# Substitutions in a minibinder against BolA-like protein 3

The target was BolA-like protein 3 from Mollusca.

Target sequence: MTEGEQKIFQVLKKKFPKHTEIQVADISGGCGAMFEVSIEAEEFRGLKTVKQHMLVNQALKEEIAQMHGMRINTKVPS

Starting binder sequence: SREEELERKKDKAMEYVFLSLDEMVARIKRRLGVDVVFVARFDEKNRLHIRVHFKAPPGKREEVRRIVEDKVREIHRRVKRMLQ

All structures and changes in binding described here were predicted by computation, and none was measured.

## The loop and helix contacts

With D35E, the complex was predicted to remain about as stable as before. Asp35, in a binder loop, only grazed the target's Arg71, whereas the longer glutamate reached it to form a salt bridge. An exposed ion pair competes with water, which may explain why it added so little. The starting design remained the baseline.

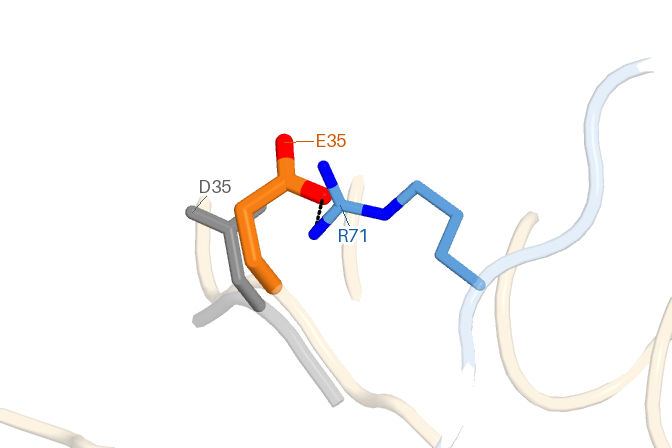
D35E beside target Arg71, with the old side chain in gray, the new one in orange and target residues in blue. The close-ups each come from a single predicted structure, whose polar contacts are dashed; a bond that most other predictions lack is treated as absent in the text.

The next mutant carried L19M, and its predicted binding was diminished. Both leucine and methionine at this position in the binder's first helix lay against the target's Val50. Elsewhere, binder Glu15 lost touch with Val50, and binder Val37 exchanged the target's Met34 for Met70. The more flexible methionine may have supported the helix contact less well, so leucine stayed.

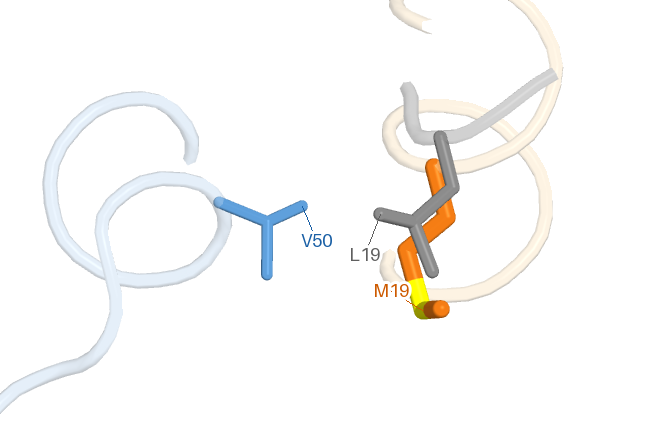
L19M beside target Val50.

## The two strands

What R41F and R51W together did to modelled binding was weaken it greatly. In the binder's first strand, Arg41 had rested against the target's Ile64 and Ala65, and phenylalanine kept only Ile64. In the second strand, Arg51 had hydrogen bonded to the target backbone at Ile64, Ala65 and Met67 while leaning on His68, but tryptophan merely brushed this region. Arginine is well suited to the exposed carbonyls at a helix end, so losing those bonds was a plausible cause, although the substitutions were not separated. Both were discarded.

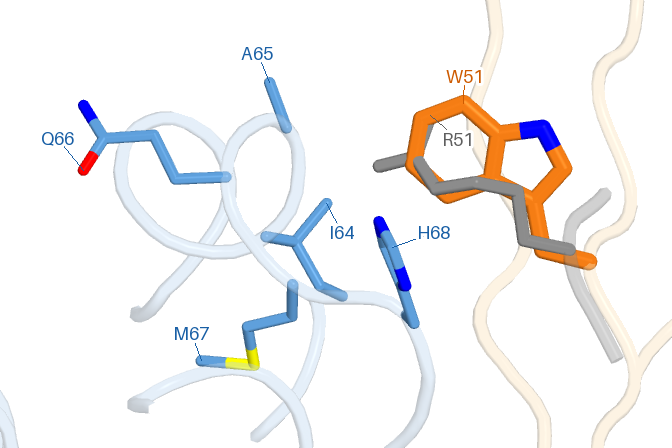
R51W beside target Ile64, Ala65, Met67 and His68.

For the F38I mutant, binding was expected to fall far below the baseline. Phe38, in the binder's first strand, had made a main-chain hydrogen bond with the target's Met70, and with isoleucine no reliable placement of the binder emerged. Isoleucine can form the same bond, so its smaller, β-branched side chain may have fitted the surrounding structure poorly. Phenylalanine was retained.

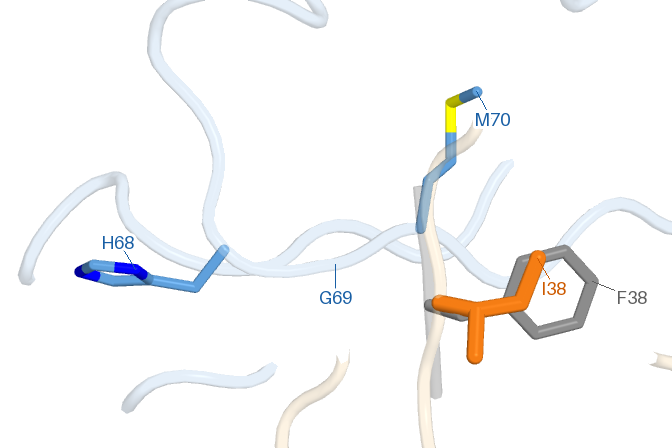
F38I near target His68, Gly69 and Met70.

The V52A substitution enhanced predicted affinity for the target. Valine and alanine alike, in the binder's second strand, made only glancing contact with the target's His68, but a salt bridge appeared some way off between binder Asp11 and target Lys51. The smaller side chain may have let the binder settle differently, though the local contacts did not explain the gain. This mutant became the baseline.

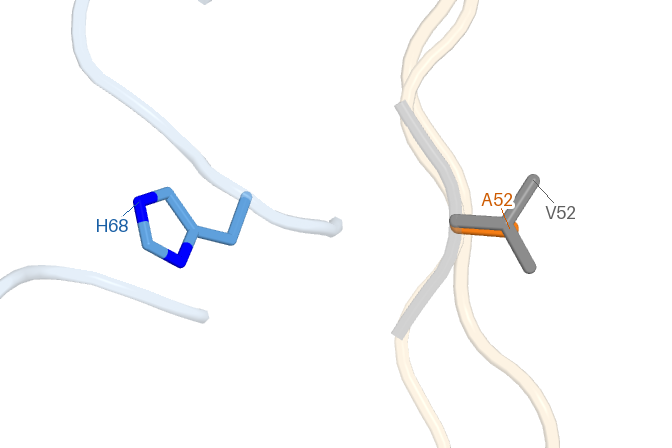
V52A beside target His68.

With F38M, the modelled complex held together about as well as the baseline. Methionine preserved the main-chain bond to the target's Met70, amid small shifts that included binder Glu15 pairing with target Lys48 and binder Phe18 reaching target Val50. A long side chain without β-branching could apparently stand in for the ring, but it was not adopted.

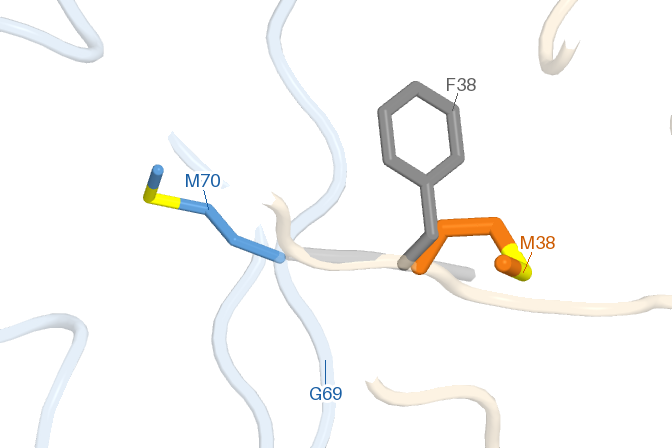
F38M near target Gly69 and Met70.

When V37I was examined, predicted binding was essentially unaffected. Like valine, isoleucine in the binder's first strand lay against the target's Met34, Gly69 and Arg71. Both residues are hydrophobic and favor strands, and the added carbon found no new partner. The baseline was unchanged.

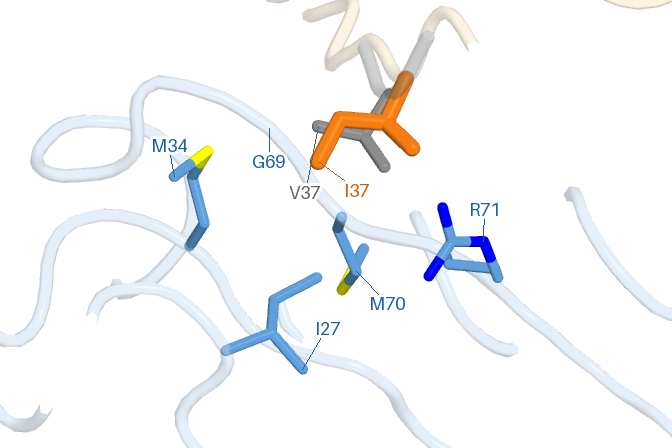
V37I among target Ile27, Met34, Gly69, Met70 and Arg71.

The combined effect of F38R and R51Q was to weaken computed binding sharply. Binder Arg38 kept the main-chain bond to the target's Met70 and added another hydrogen bond to its backbone. Binder Gln51 still touched the target's His68 but lacked arginine's bond to the Met67 backbone, while binder Val37 and Val39 lost target Arg71 and Met67, respectively. Either the charge at position 38 or the shortened reach at position 51 could have been responsible, and neither substitution was kept.

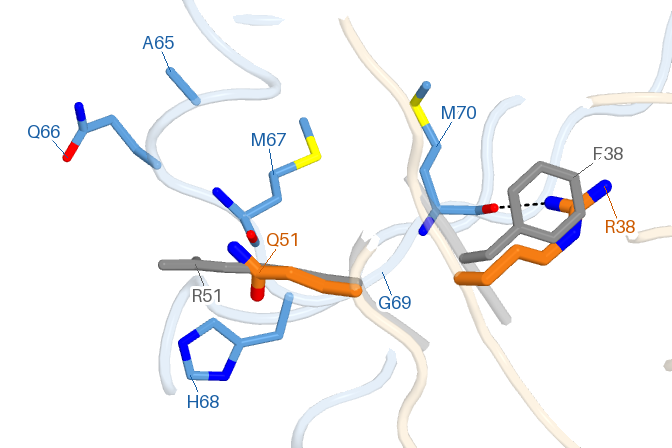
F38R and R51Q along target Ala65 through Met70.

Once V37I was paired with K55R, binding was expected to stay level with the baseline. Binder Ile37 again kept valine's partners, and binder position 55, in a loop, made no lasting target contact as either lysine or arginine. Exchanging one positive side chain for another there seemed to matter little, and the pair was set aside.

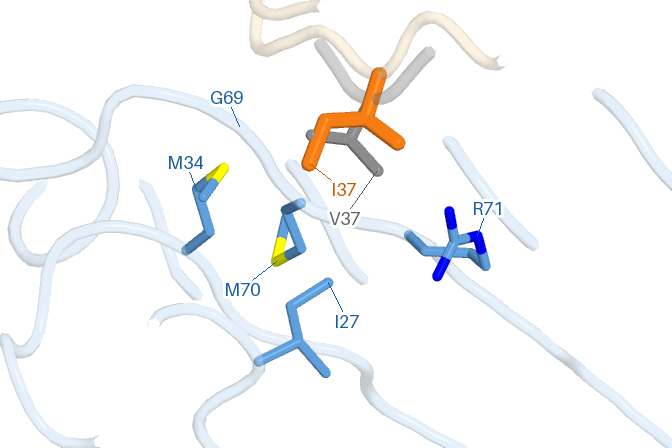
V37I, from the mutant also carrying K55R, near target Met34, Gly69 and Arg71.

The A40S substitution was roughly neutral with respect to predicted affinity. This residue in the binder's first strand hydrogen bonded to the target's Asn57 through its backbone, which serine did just as alanine had. The hydroxyl added no target contact, and alanine remained.

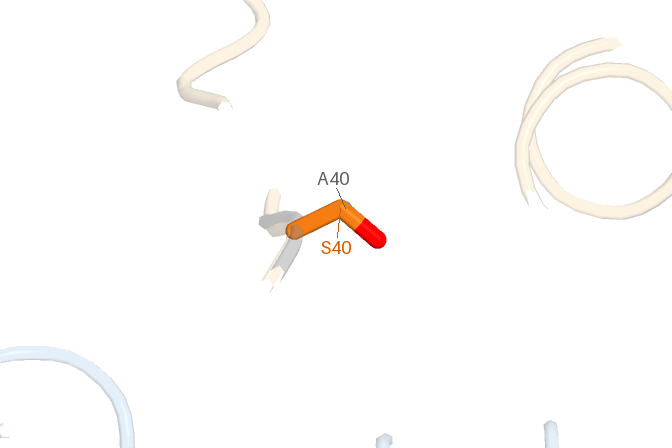
A40S, with no target residue close enough to be drawn.

## The first strand and its surroundings

Owing to K29E and V37I together, the modelled complex strengthened. Position 29, in the binder's first helix, had no persistent target contact before or after. Of valine's target partners, Ile37 kept only Gly69 in this model, while binder Asp35 gained a salt bridge with target Arg71. Since V37I alone had been neutral, the charge reversal probably contributed, alone or in combination, but the contacts did not show how. Both substitutions entered the baseline.

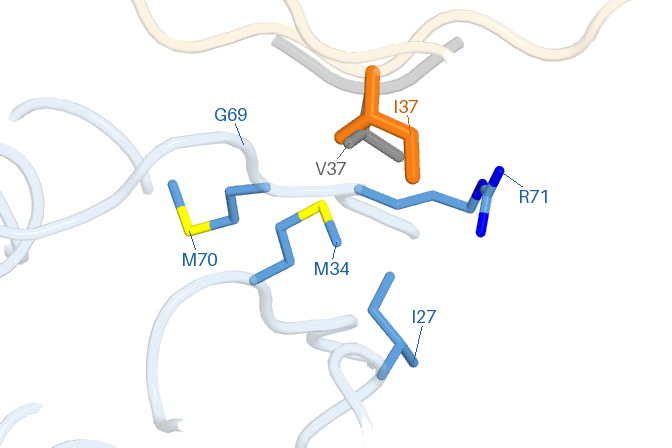
V37I, from the mutant also carrying K29E, near target Met34, Gly69 and Arg71.

F38W was examined next, and predicted binding was enhanced by it. Tryptophan made the same main-chain bond to the target's Met70 as phenylalanine. The new contacts lay elsewhere, with binder Phe18 meeting target Val50 and binder Ile37 meeting target Ile27. The larger ring may therefore have acted indirectly, by bracing the strand and helix in a better arrangement. Trp38 was carried forward.

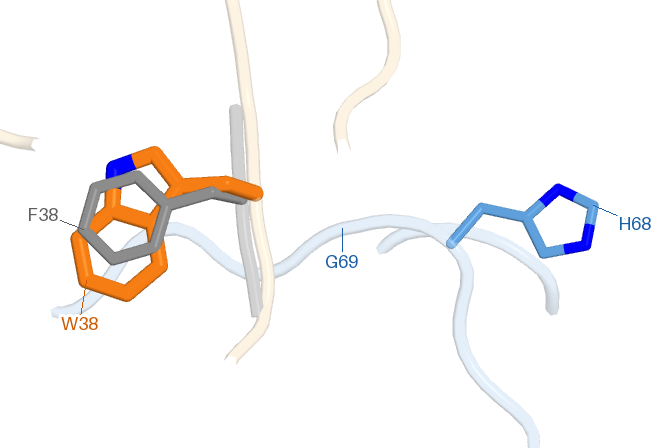
F38W near target His68 and Gly69.

What W38A did to computed binding was weaken it severely. The main-chain bond to the target's Met70 survived, but neighboring binder Val39 lost contact with target Met67. That bond was evidently not sufficient, and removing nearly all of the side chain probably deprived the strand of support. The baseline kept tryptophan.

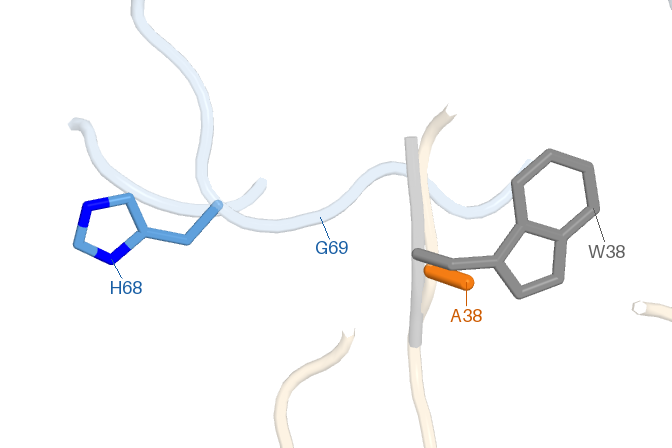
W38A near target His68 and Gly69.

For the R41Y mutant, binding was expected to match the baseline closely. Tyrosine covered the target's Ile64 and Ala65 as arginine had, while binder Arg51 gained a bond to the Ile64 backbone and lost contact with target His68. Position 41 thus seemed to need nonpolar surface more than positive charge. This also hinted that R51W had been the more costly partner of R41F earlier. Arg41 stayed.

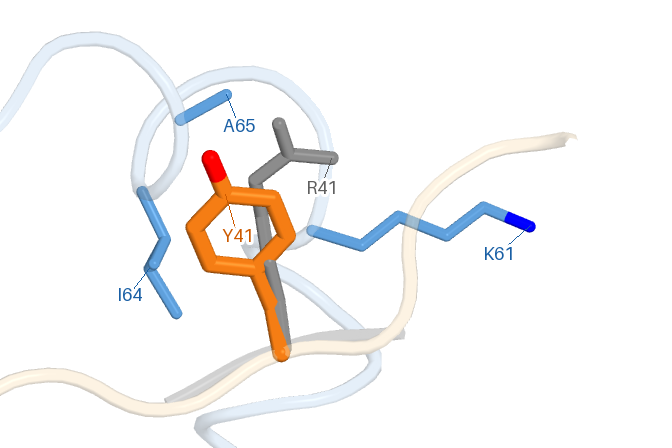
R41Y beside target Lys61, Ile64 and Ala65.

The D35N substitution had little effect on predicted affinity. Removing the charge from this binder loop residue abolished its salt bridge with the target's Arg71 and left no regular contact. As the earlier glutamate had suggested, the ion pair appeared to contribute little. Aspartate was retained.

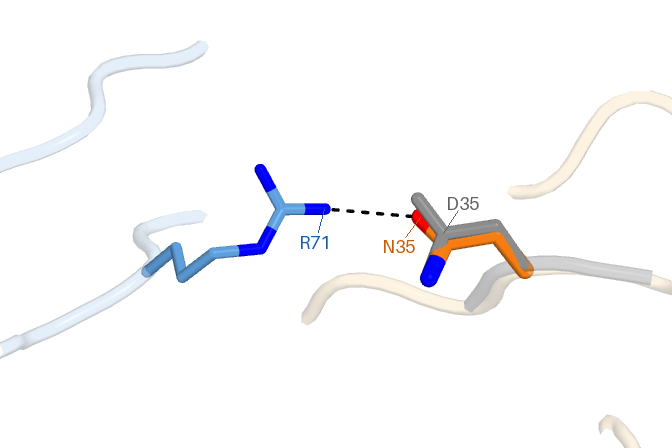
D35N near target Arg71.

With I37L, the complex was predicted to hold much as before. In the baseline model, binder Ile37 touched the target's Ile27, Met34, Gly69, Met70 and Arg71, and leucine kept all but Met70. This broad patch seemed to accept aliphatic side chains of several shapes, and isoleucine was left in place.

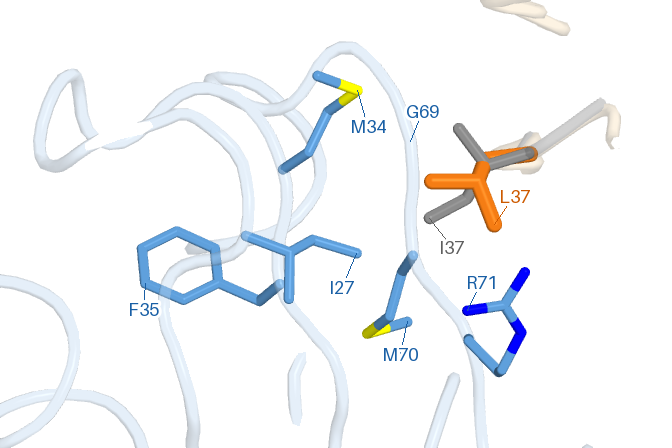
I37L among target Ile27, Met34, Gly69, Met70 and Arg71.

## The face of the first helix

Another mutant combined E15P with F18M, and its predicted binding was diminished. Binder Pro15 still touched the target's Val50, Lys51 and Met54, but could not form glutamate's salt bridge with Lys51, and binder Asp11 lost its bridge as well. Binder Met18 kept the target's His53, Met54 and Asn57 but no longer reached Val50. Helix distortion by proline, lost charge pairing and loss of the ring were all possible causes. Neither substitution was adopted.

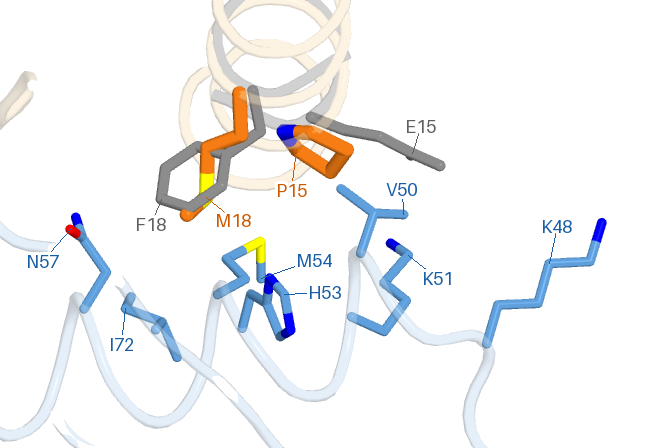
E15P and F18M facing target Val50, Lys51, His53, Met54 and Asn57.

The joint effect of D11E and R27E was to leave modelled binding about as it was. Binder Glu11 preserved aspartate's salt bridge with the target's Lys51, suggesting that either acid would serve. Binder position 27, farther along the helix, had no stable target contact in either form, and binder Ile37 lost touch with target Ile27. The baseline stood.

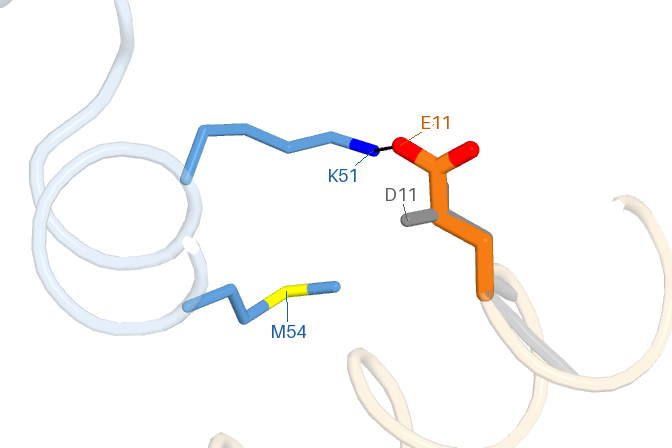
D11E beside target Lys51 and Met54.

Once F18E and R41E were introduced, binding was expected to drop far below the baseline, and the model could not place the binder with confidence. Binder Phe18 had covered the target's Val50, His53, Met54 and Asn57, while binder Arg41 had covered Ile64 and Ala65. Burying carboxylates against these largely nonpolar surfaces would probably be costly, although their separate effects were unknown. Both were rejected.

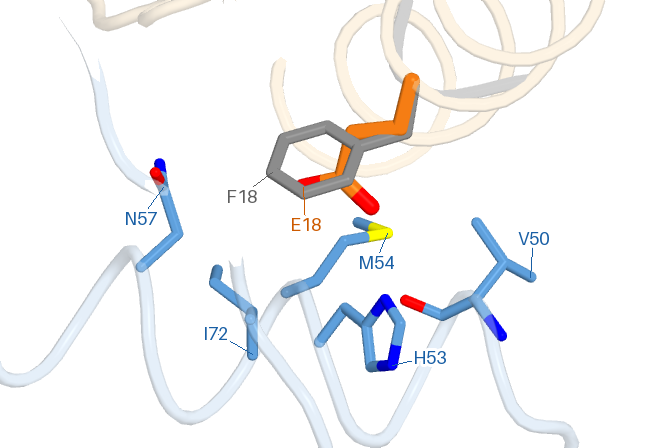
F18E, laid onto the baseline's pose, near target Val50, His53, Met54, Asn57 and Ile72.

## The interface as a whole

The best design carried K29E, V37I, F38W and V52A. It was predicted to bind far better than the starting design, with a confidently modelled interface.

Final binder sequence: SREEELERKKDKAMEYVFLSLDEMVARIERRLGVDVIWVARFDEKNRLHIRAHFKAPPGKREEVRRIVEDKVREIHRRVKRMLQ

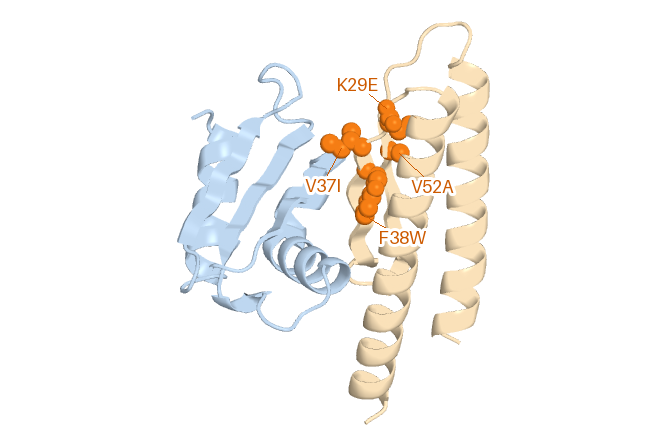
The final complex, with the target in pale blue, the binder in pale orange and side chains that differ from the start as orange spheres.

The predictions favored a binder whose first strand hydrogen bonded through its backbone to the target's Met70 and Asn57. Binder position 38 did best with tryptophan and tolerated phenylalanine or methionine, whereas alanine and isoleucine fared very poorly. Position 37 accepted valine, isoleucine or leucine, and Val39, which was never varied, lay against the target's Ile64, Met67, Gly69 and Met70. Position 41 could cover target Ile64 and Ala65 with arginine or tyrosine. In the second strand, the models favored keeping Arg51 to bond with the target backbone around Ala65 and Met67, and preferred alanine to valine at position 52.

On the helix, the favored arrangement set binder Met14, Phe18 and Leu19 against the target's Val50 and Met54 patch, with acids at binder positions 11 and 15 facing target Lys51. Glu29 accompanied a predicted gain without steadily touching the target, while the salt bridge from binder position 35 appeared dispensable. Methionine at position 19 was disfavored. On the less certain evidence of double mutants, the predictions also argued against replacing Arg51 or Phe18, putting proline in the contact helix, and introducing arginine at position 38 or acids at positions 18 and 41.